# A nanobody against a flavobacterial FMN reductase

The starting design was a nanobody modelled against a largely helical patch of an NAD(P)H-dependent FMN reductase from Flavobacteriaceae, with all three CDRs making contact. The structures and binding effects described here were computed, and experiments might tell a different story.

Target sequence: MLVFVGSNSSKSINKQLTKAVLKELDITHTFVDLKALDIPLFSEDLEREIKSPEGIVYLKEQIDSFEHIFITTNEHNQNLSAFLKNILDWLSRMELKFLENKKIFILSTSNGKRGALGANESLQKLVERFGCTVFESYAFSSFSENFDTENQQITNKDFLTTIQNKLNIILKS

Starting nanobody: QVQLQESGGGLVQAGGSLRLSCAVSGITFSKAALYWYRQAPGKQRELVAIILTNGFINYADSAKGRFTISRDNTKNTVYLQMDNLKPEDTAVYYCNALRRGVHYWGQGTQVTVSS

Numbering runs sequentially along each chain and follows no antibody scheme. The nanobody sat across the target helix carrying E54, V57, Y58 and E61. CDR1 lay against the two glutamates, CDR2 covered E54 and Y58 and extended to A36 and L37, and CDR3 reached from E61 to E49. In each round, a script made one or two changes to the working design, the best nanobody so far, and the result was compared with it.

## CDR2 and the surface around target A36 and Y58

In the first round, N54->S greatly weakened predicted binding. This CDR2 asparagine had hydrogen-bonded to the backbone of target A36, and the variant had no reliable pose. Serine is also polar but shorter, so it may have failed to span the gap.

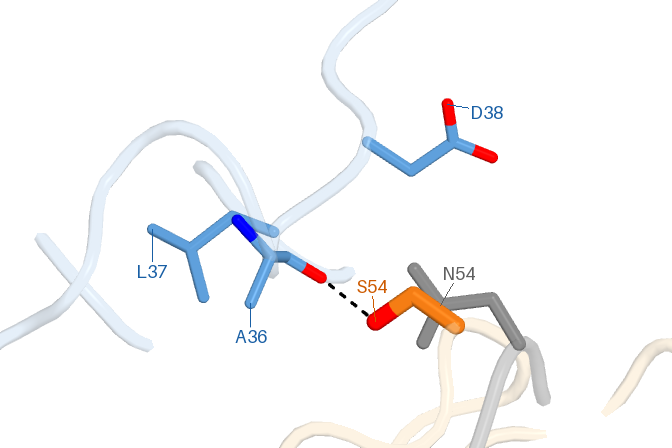
N54->S near target A36, L37 and D38, with the old side chain gray, the new one orange and target residues blue. Throughout, dashed lines are the polar contacts of just the one model drawn; the discussion ignores those that don't recur across predictions.

With A33->H + F56->L applied, modelled binding was sharply reduced. A33 in CDR1 had rested against target E54, while F56 in CDR2 covered target A36, L37 and Y58. No convincing complex emerged. Histidine might have crowded the first site, or leucine covered too little of the second, but the two effects could not be separated.

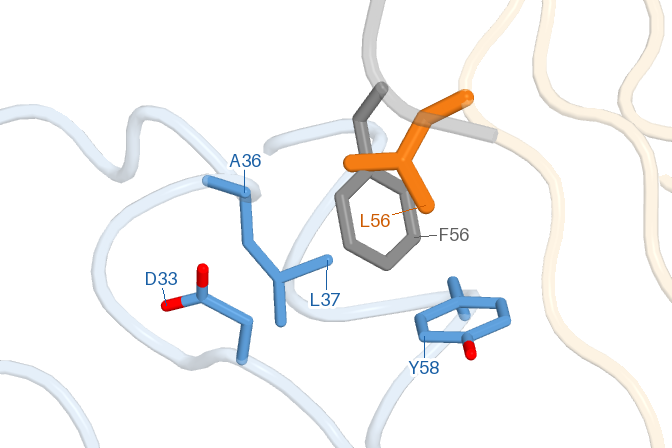
F56->L beside target D33, A36, L37 and Y58.

When N58->F was made, predicted recognition deteriorated badly. The binder's N58, in CDR2, had formed a hydrogen bond with the target's Y58. Phenylalanine cannot keep that bond and needs more room, either of which could explain why the placement became uncertain.

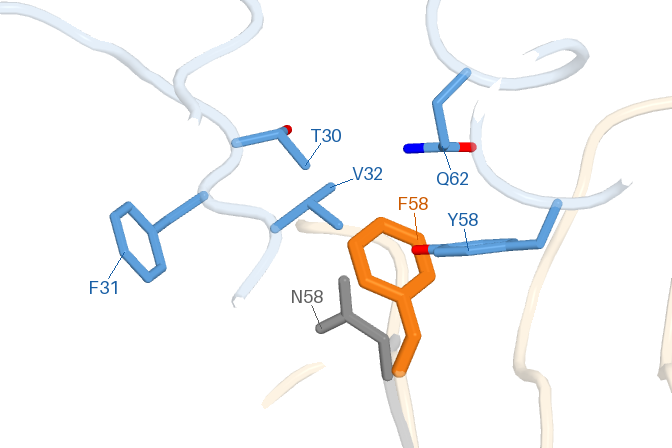
N58->F laid onto the earlier pose, near target F31, Y58 and Q62.

Also in CDR2, I50->W in the binder substantially weakened computed binding. The isoleucine had lain against target Y58, and with tryptophan there the nanobody found no dependable position. The bulky indole probably did not fit a space suited to a compact aliphatic group.

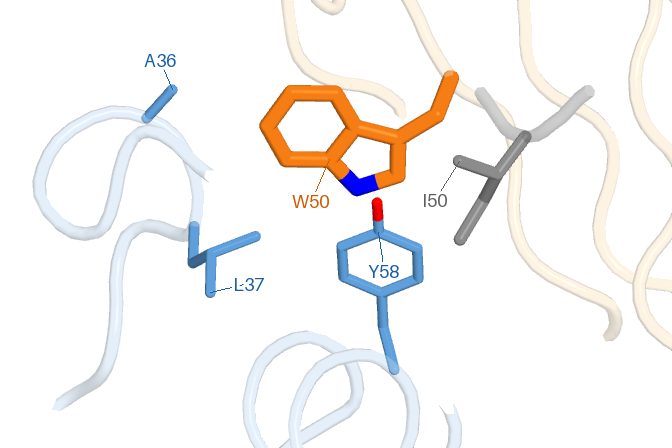
I50->W beside target A36, L37 and Y58.

## CDR3 and the target's E49–V57 stretch

Our model estimated that L98->R + R100->H diminished binding severely. In CDR3, L98 had touched target E54 and V57, and R100 had hydrogen-bonded to the backbone of target E49. The variant could not be placed with confidence. A charge against valine and the loss of arginine's reach were both plausible costs.

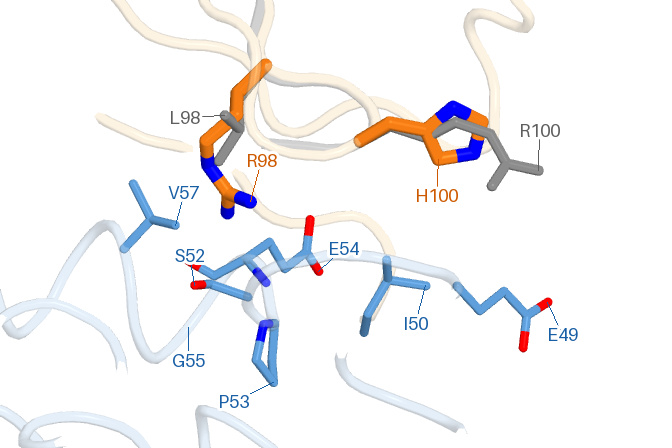
L98->R + R100->H laid onto the earlier pose, near target E49, E54 and V57.

## CDR1 and CDR2 over the target's helices

N54->D was predicted to weaken binding greatly, and it left no trustworthy pose. Aspartate matches asparagine in size but has no side-chain hydrogen to donate, so it presumably could not keep the bond to the backbone of target A36. Its charge may also have been unwelcome near target D38.

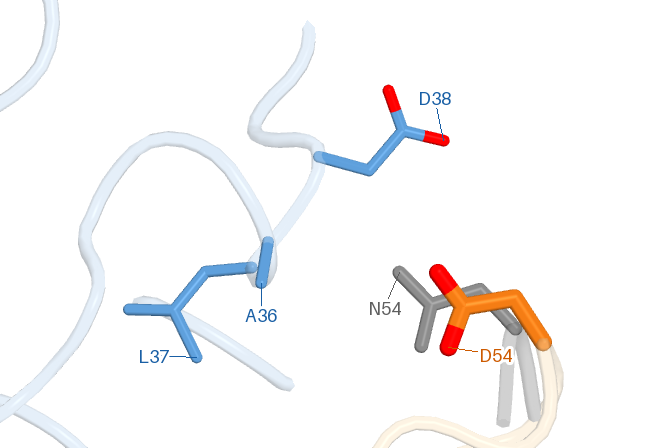
N54->D laid onto the earlier pose, near target A36, L37 and D38.

With Y35->I + F56->V applied, expected binding fell steeply. Y35 in CDR1 had both leaned on target E61 and hydrogen-bonded to it, which isoleucine cannot fully reproduce. Valine offered much less surface than F56 to target A36, L37 and Y58. Losing either ring might have accounted for the unsettled complex.

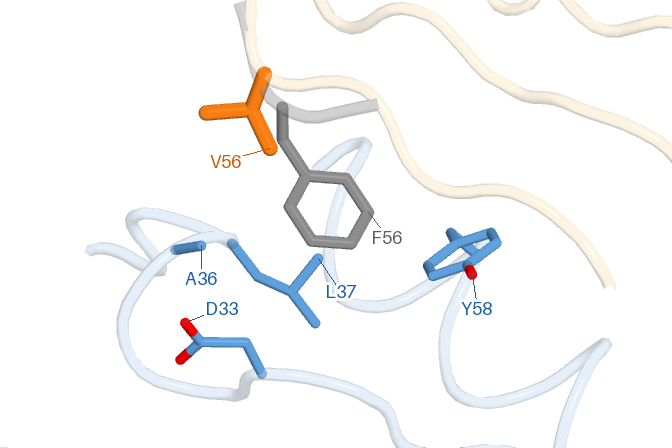
F56->V beside target D33, A36, L37 and Y58.

Once A33->Y was made, modelled recognition deteriorated, plainly but less drastically than in the preceding rounds. The alanine's methyl group had sat against target E54, and the tyrosine variant had no secure pose. I took this to suggest limited room between CDR1 and the helix.

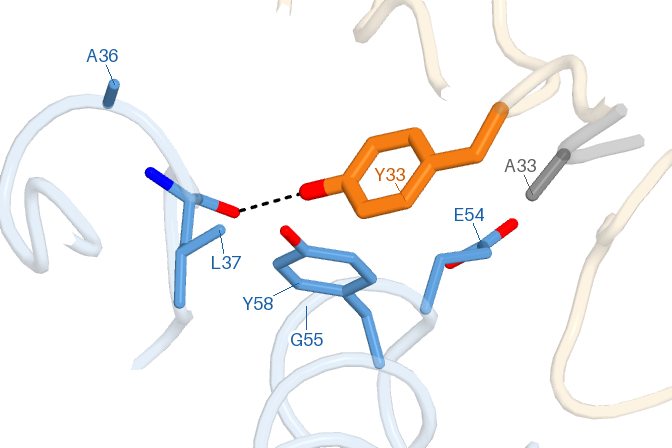
A33->Y near target L37, E54, G55 and Y58.

In CDR2, F56->Y in the binder strengthened predicted binding. The ring still covered target A36, L37 and Y58, and the tyrosine added a hydrogen bond to the backbone of target D33. Elsewhere, binder N58 gained a bond to the backbone of target F31, while binder R100 lost its bond to target E49. The benefit probably came from keeping the aromatic surface while offering a hydroxyl to the polar edge of the patch. Y56 became part of the working design.

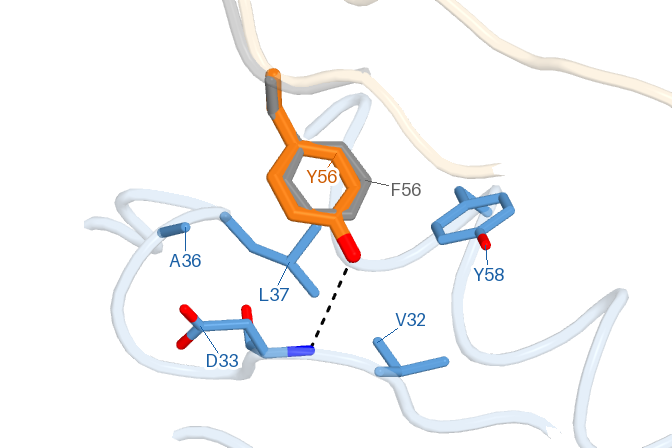
F56->Y among target V32, D33, A36, L37 and Y58.

The model estimated that Y35->R + L52->V diminished binding heavily. Y35 had engaged target E61, and L52 in CDR2 had rested on target E54. Arginine beside a glutamate looks attractive on paper, yet no credible pose formed. Either the missing ring or valine's shorter reach could have outweighed any charge attraction.

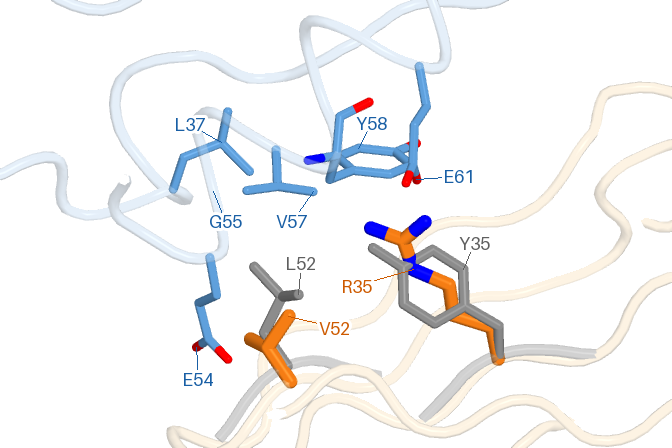
Y35->R + L52->V laid onto the earlier pose, near target E54, Y58 and E61.

## CDR2 between target T30 and E54

Y59->S left predicted binding about the same. This CDR2 tyrosine only grazed target T30, as did the serine, so the ring seemed to contribute little. The working design kept Y59.

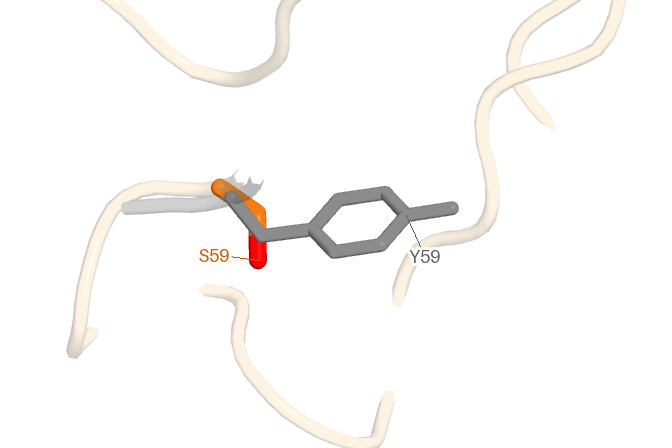
Y59->S, with no target residue close enough to be drawn.

With N58->D applied, computed binding was reduced. The aspartate kept the hydrogen bond to target Y58 and settled against that residue, but the bond to the backbone of target F31 disappeared, probably because the amide donor was gone. Binder Y37 gained a hydrogen bond to target E61, apparently too little to compensate, and the change was dropped.

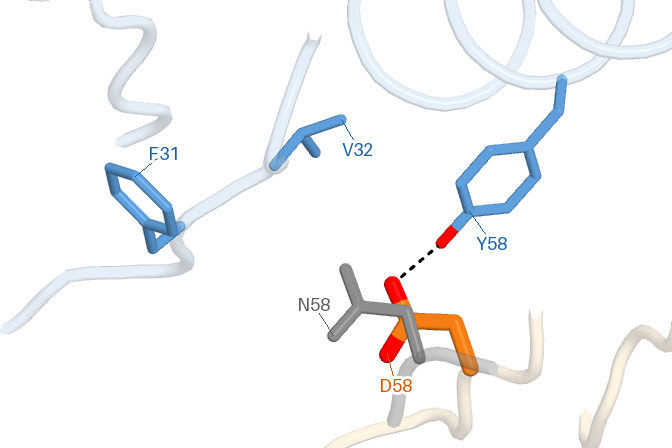
N58->D beside target F31, V32 and Y58.

When N54->L was made, expected recognition deteriorated markedly, and the pose was no longer well defined. Leucine is roughly asparagine's size, but its side chain cannot hydrogen-bond to the backbone of target A36. Alongside the serine and aspartate results, this suggested a need for a donor of the right length.

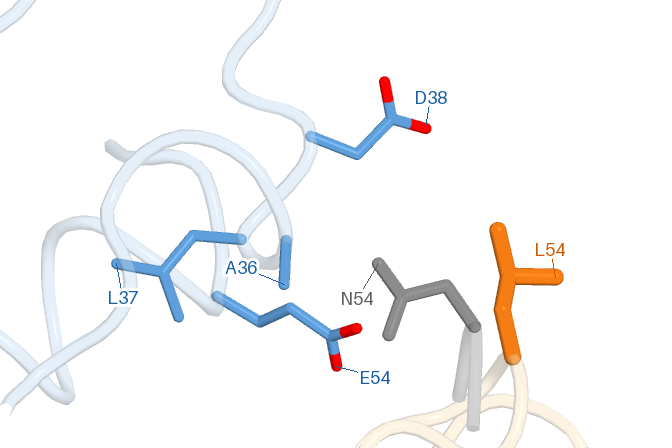
N54->L laid onto the earlier pose, near target A36, L37, D38 and E54.

Across CDR2 and CDR3, N54->Y + H103->Y in the binder greatly weakened modelled binding. The original residues had hydrogen-bonded to the backbone of target A36 and to target E61, respectively. Tyrosine can donate a bond, but from farther out, and the variant had no firm placement. Position 54 was the obvious suspect given its history, although the pairing left the role of position 103 open.

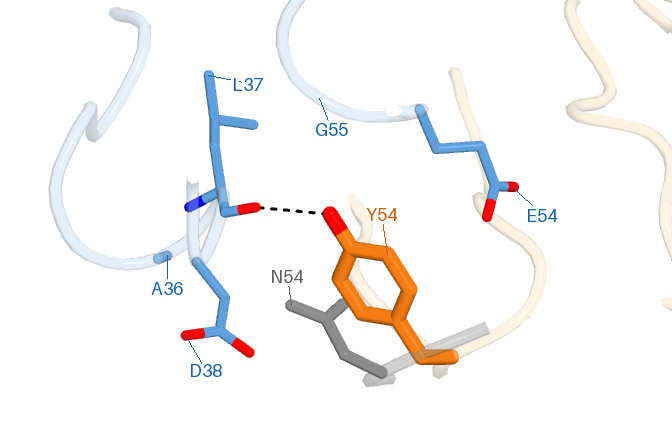
N54->Y near target A36, L37, D38 and E54.

Our model estimated that L52->R + Y59->S diminished binding drastically, with no dependable complex to inspect. Since Y59->S alone had made little difference at target T30, the arginine was the likelier cause. Binder L52 had pressed against target E54, where a snug nonpolar fit may have mattered more than an opposite charge.

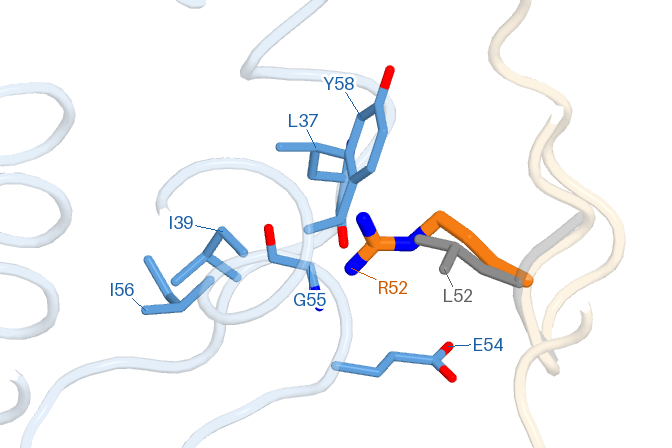
L52->R laid onto the earlier pose, near target L37, E54, G55 and Y58.

## CDR2 and CDR3 at opposite sides of the site

N58->D + G101->R strengthened predicted binding. As before, the aspartate held target Y58 and gave up the bond to the backbone of target F31. In CDR3, G101 had made no lasting contact, whereas the arginine lay against target K51, S52 and M94.

Other contacts shifted too. The backbone of binder A33 bonded to target E54, binder N54 bonded to the backbone of target L37, and binder R100 regained the backbone of target E49. Framework L47 lost contact with target Y58. Because N58->D alone had been unfavorable in the same working design, the arginine most likely supplied the gain, its long side chain extending the interface without any evident salt bridge. Both changes were carried forward.

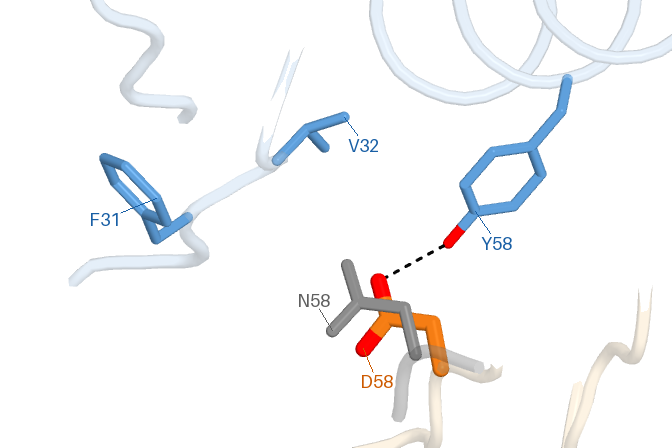
N58->D beside target F31, V32 and Y58.

With L98->M applied, modelled binding was enhanced. By then, this CDR3 leucine touched only target V57, while methionine reached both V57 and E54. Its longer, flexible, nonpolar side chain probably followed the helix surface more closely. The backbone bond from binder A33 to target E54 was lost, but M98 was kept.

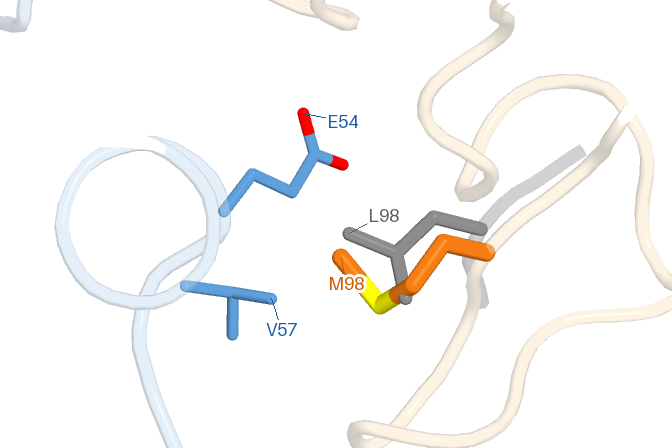
L98->M against target E54 and V57.

## The complex as a whole

The best design overall carried F56->Y + N58->D + G101->R + L98->M. It was predicted to bind far better than the starting nanobody, with a confidently modelled interface.

Final nanobody: QVQLQESGGGLVQAGGSLRLSCAVSGITFSKAALYWYRQAPGKQRELVAIILTNGYIDYADSAKGRFTISRDNTKNTVYLQMDNLKPEDTAVYYCNAMRRRVHYWGQGTQVTVSS

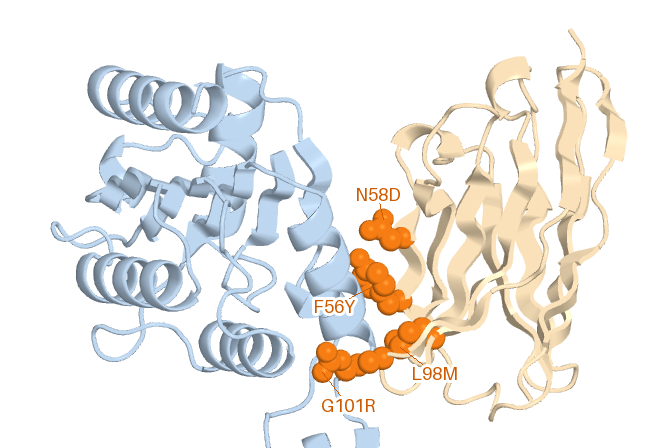
The final complex, with the target pale blue, the binder pale orange and side chains that differ from the start shown as orange spheres.

## What this target wants from a binder

The predictions favor close coverage of the target's E54–E61 helix. On the binder, that means a small residue at 33, compact aliphatic side chains at I50 and L52, and a flexible nonpolar one, M98, over target E54 and V57. Binder T53 hydrogen-bonded to target E54, and Y35 and H103 to target E61, in both the starting and final models, although none was changed alone.

Around that core, the models favor asparagine at binder 54, facing the target backbone at A36 and L37, and tyrosine at 56, covering target A36, L37 and Y58. The tyrosine's bond to target D33 was absent from the final model, so its ring made the more consistent contact. Binder 58 appears to need a polar partner for target Y58, with aspartate succeeding only alongside R101. In CDR3, R100 and R101 extend the interface to target E49, K51, S52 and M94, while Y59 in CDR2 seems to matter little.

The predictions argue against large rings at binder 33, 50 and 58, and against replacing N54. More tentatively, since these changes came in pairs, they discourage smaller aliphatic residues at 56 and arginine at 35, 52 or 98, however inviting the target's glutamates look.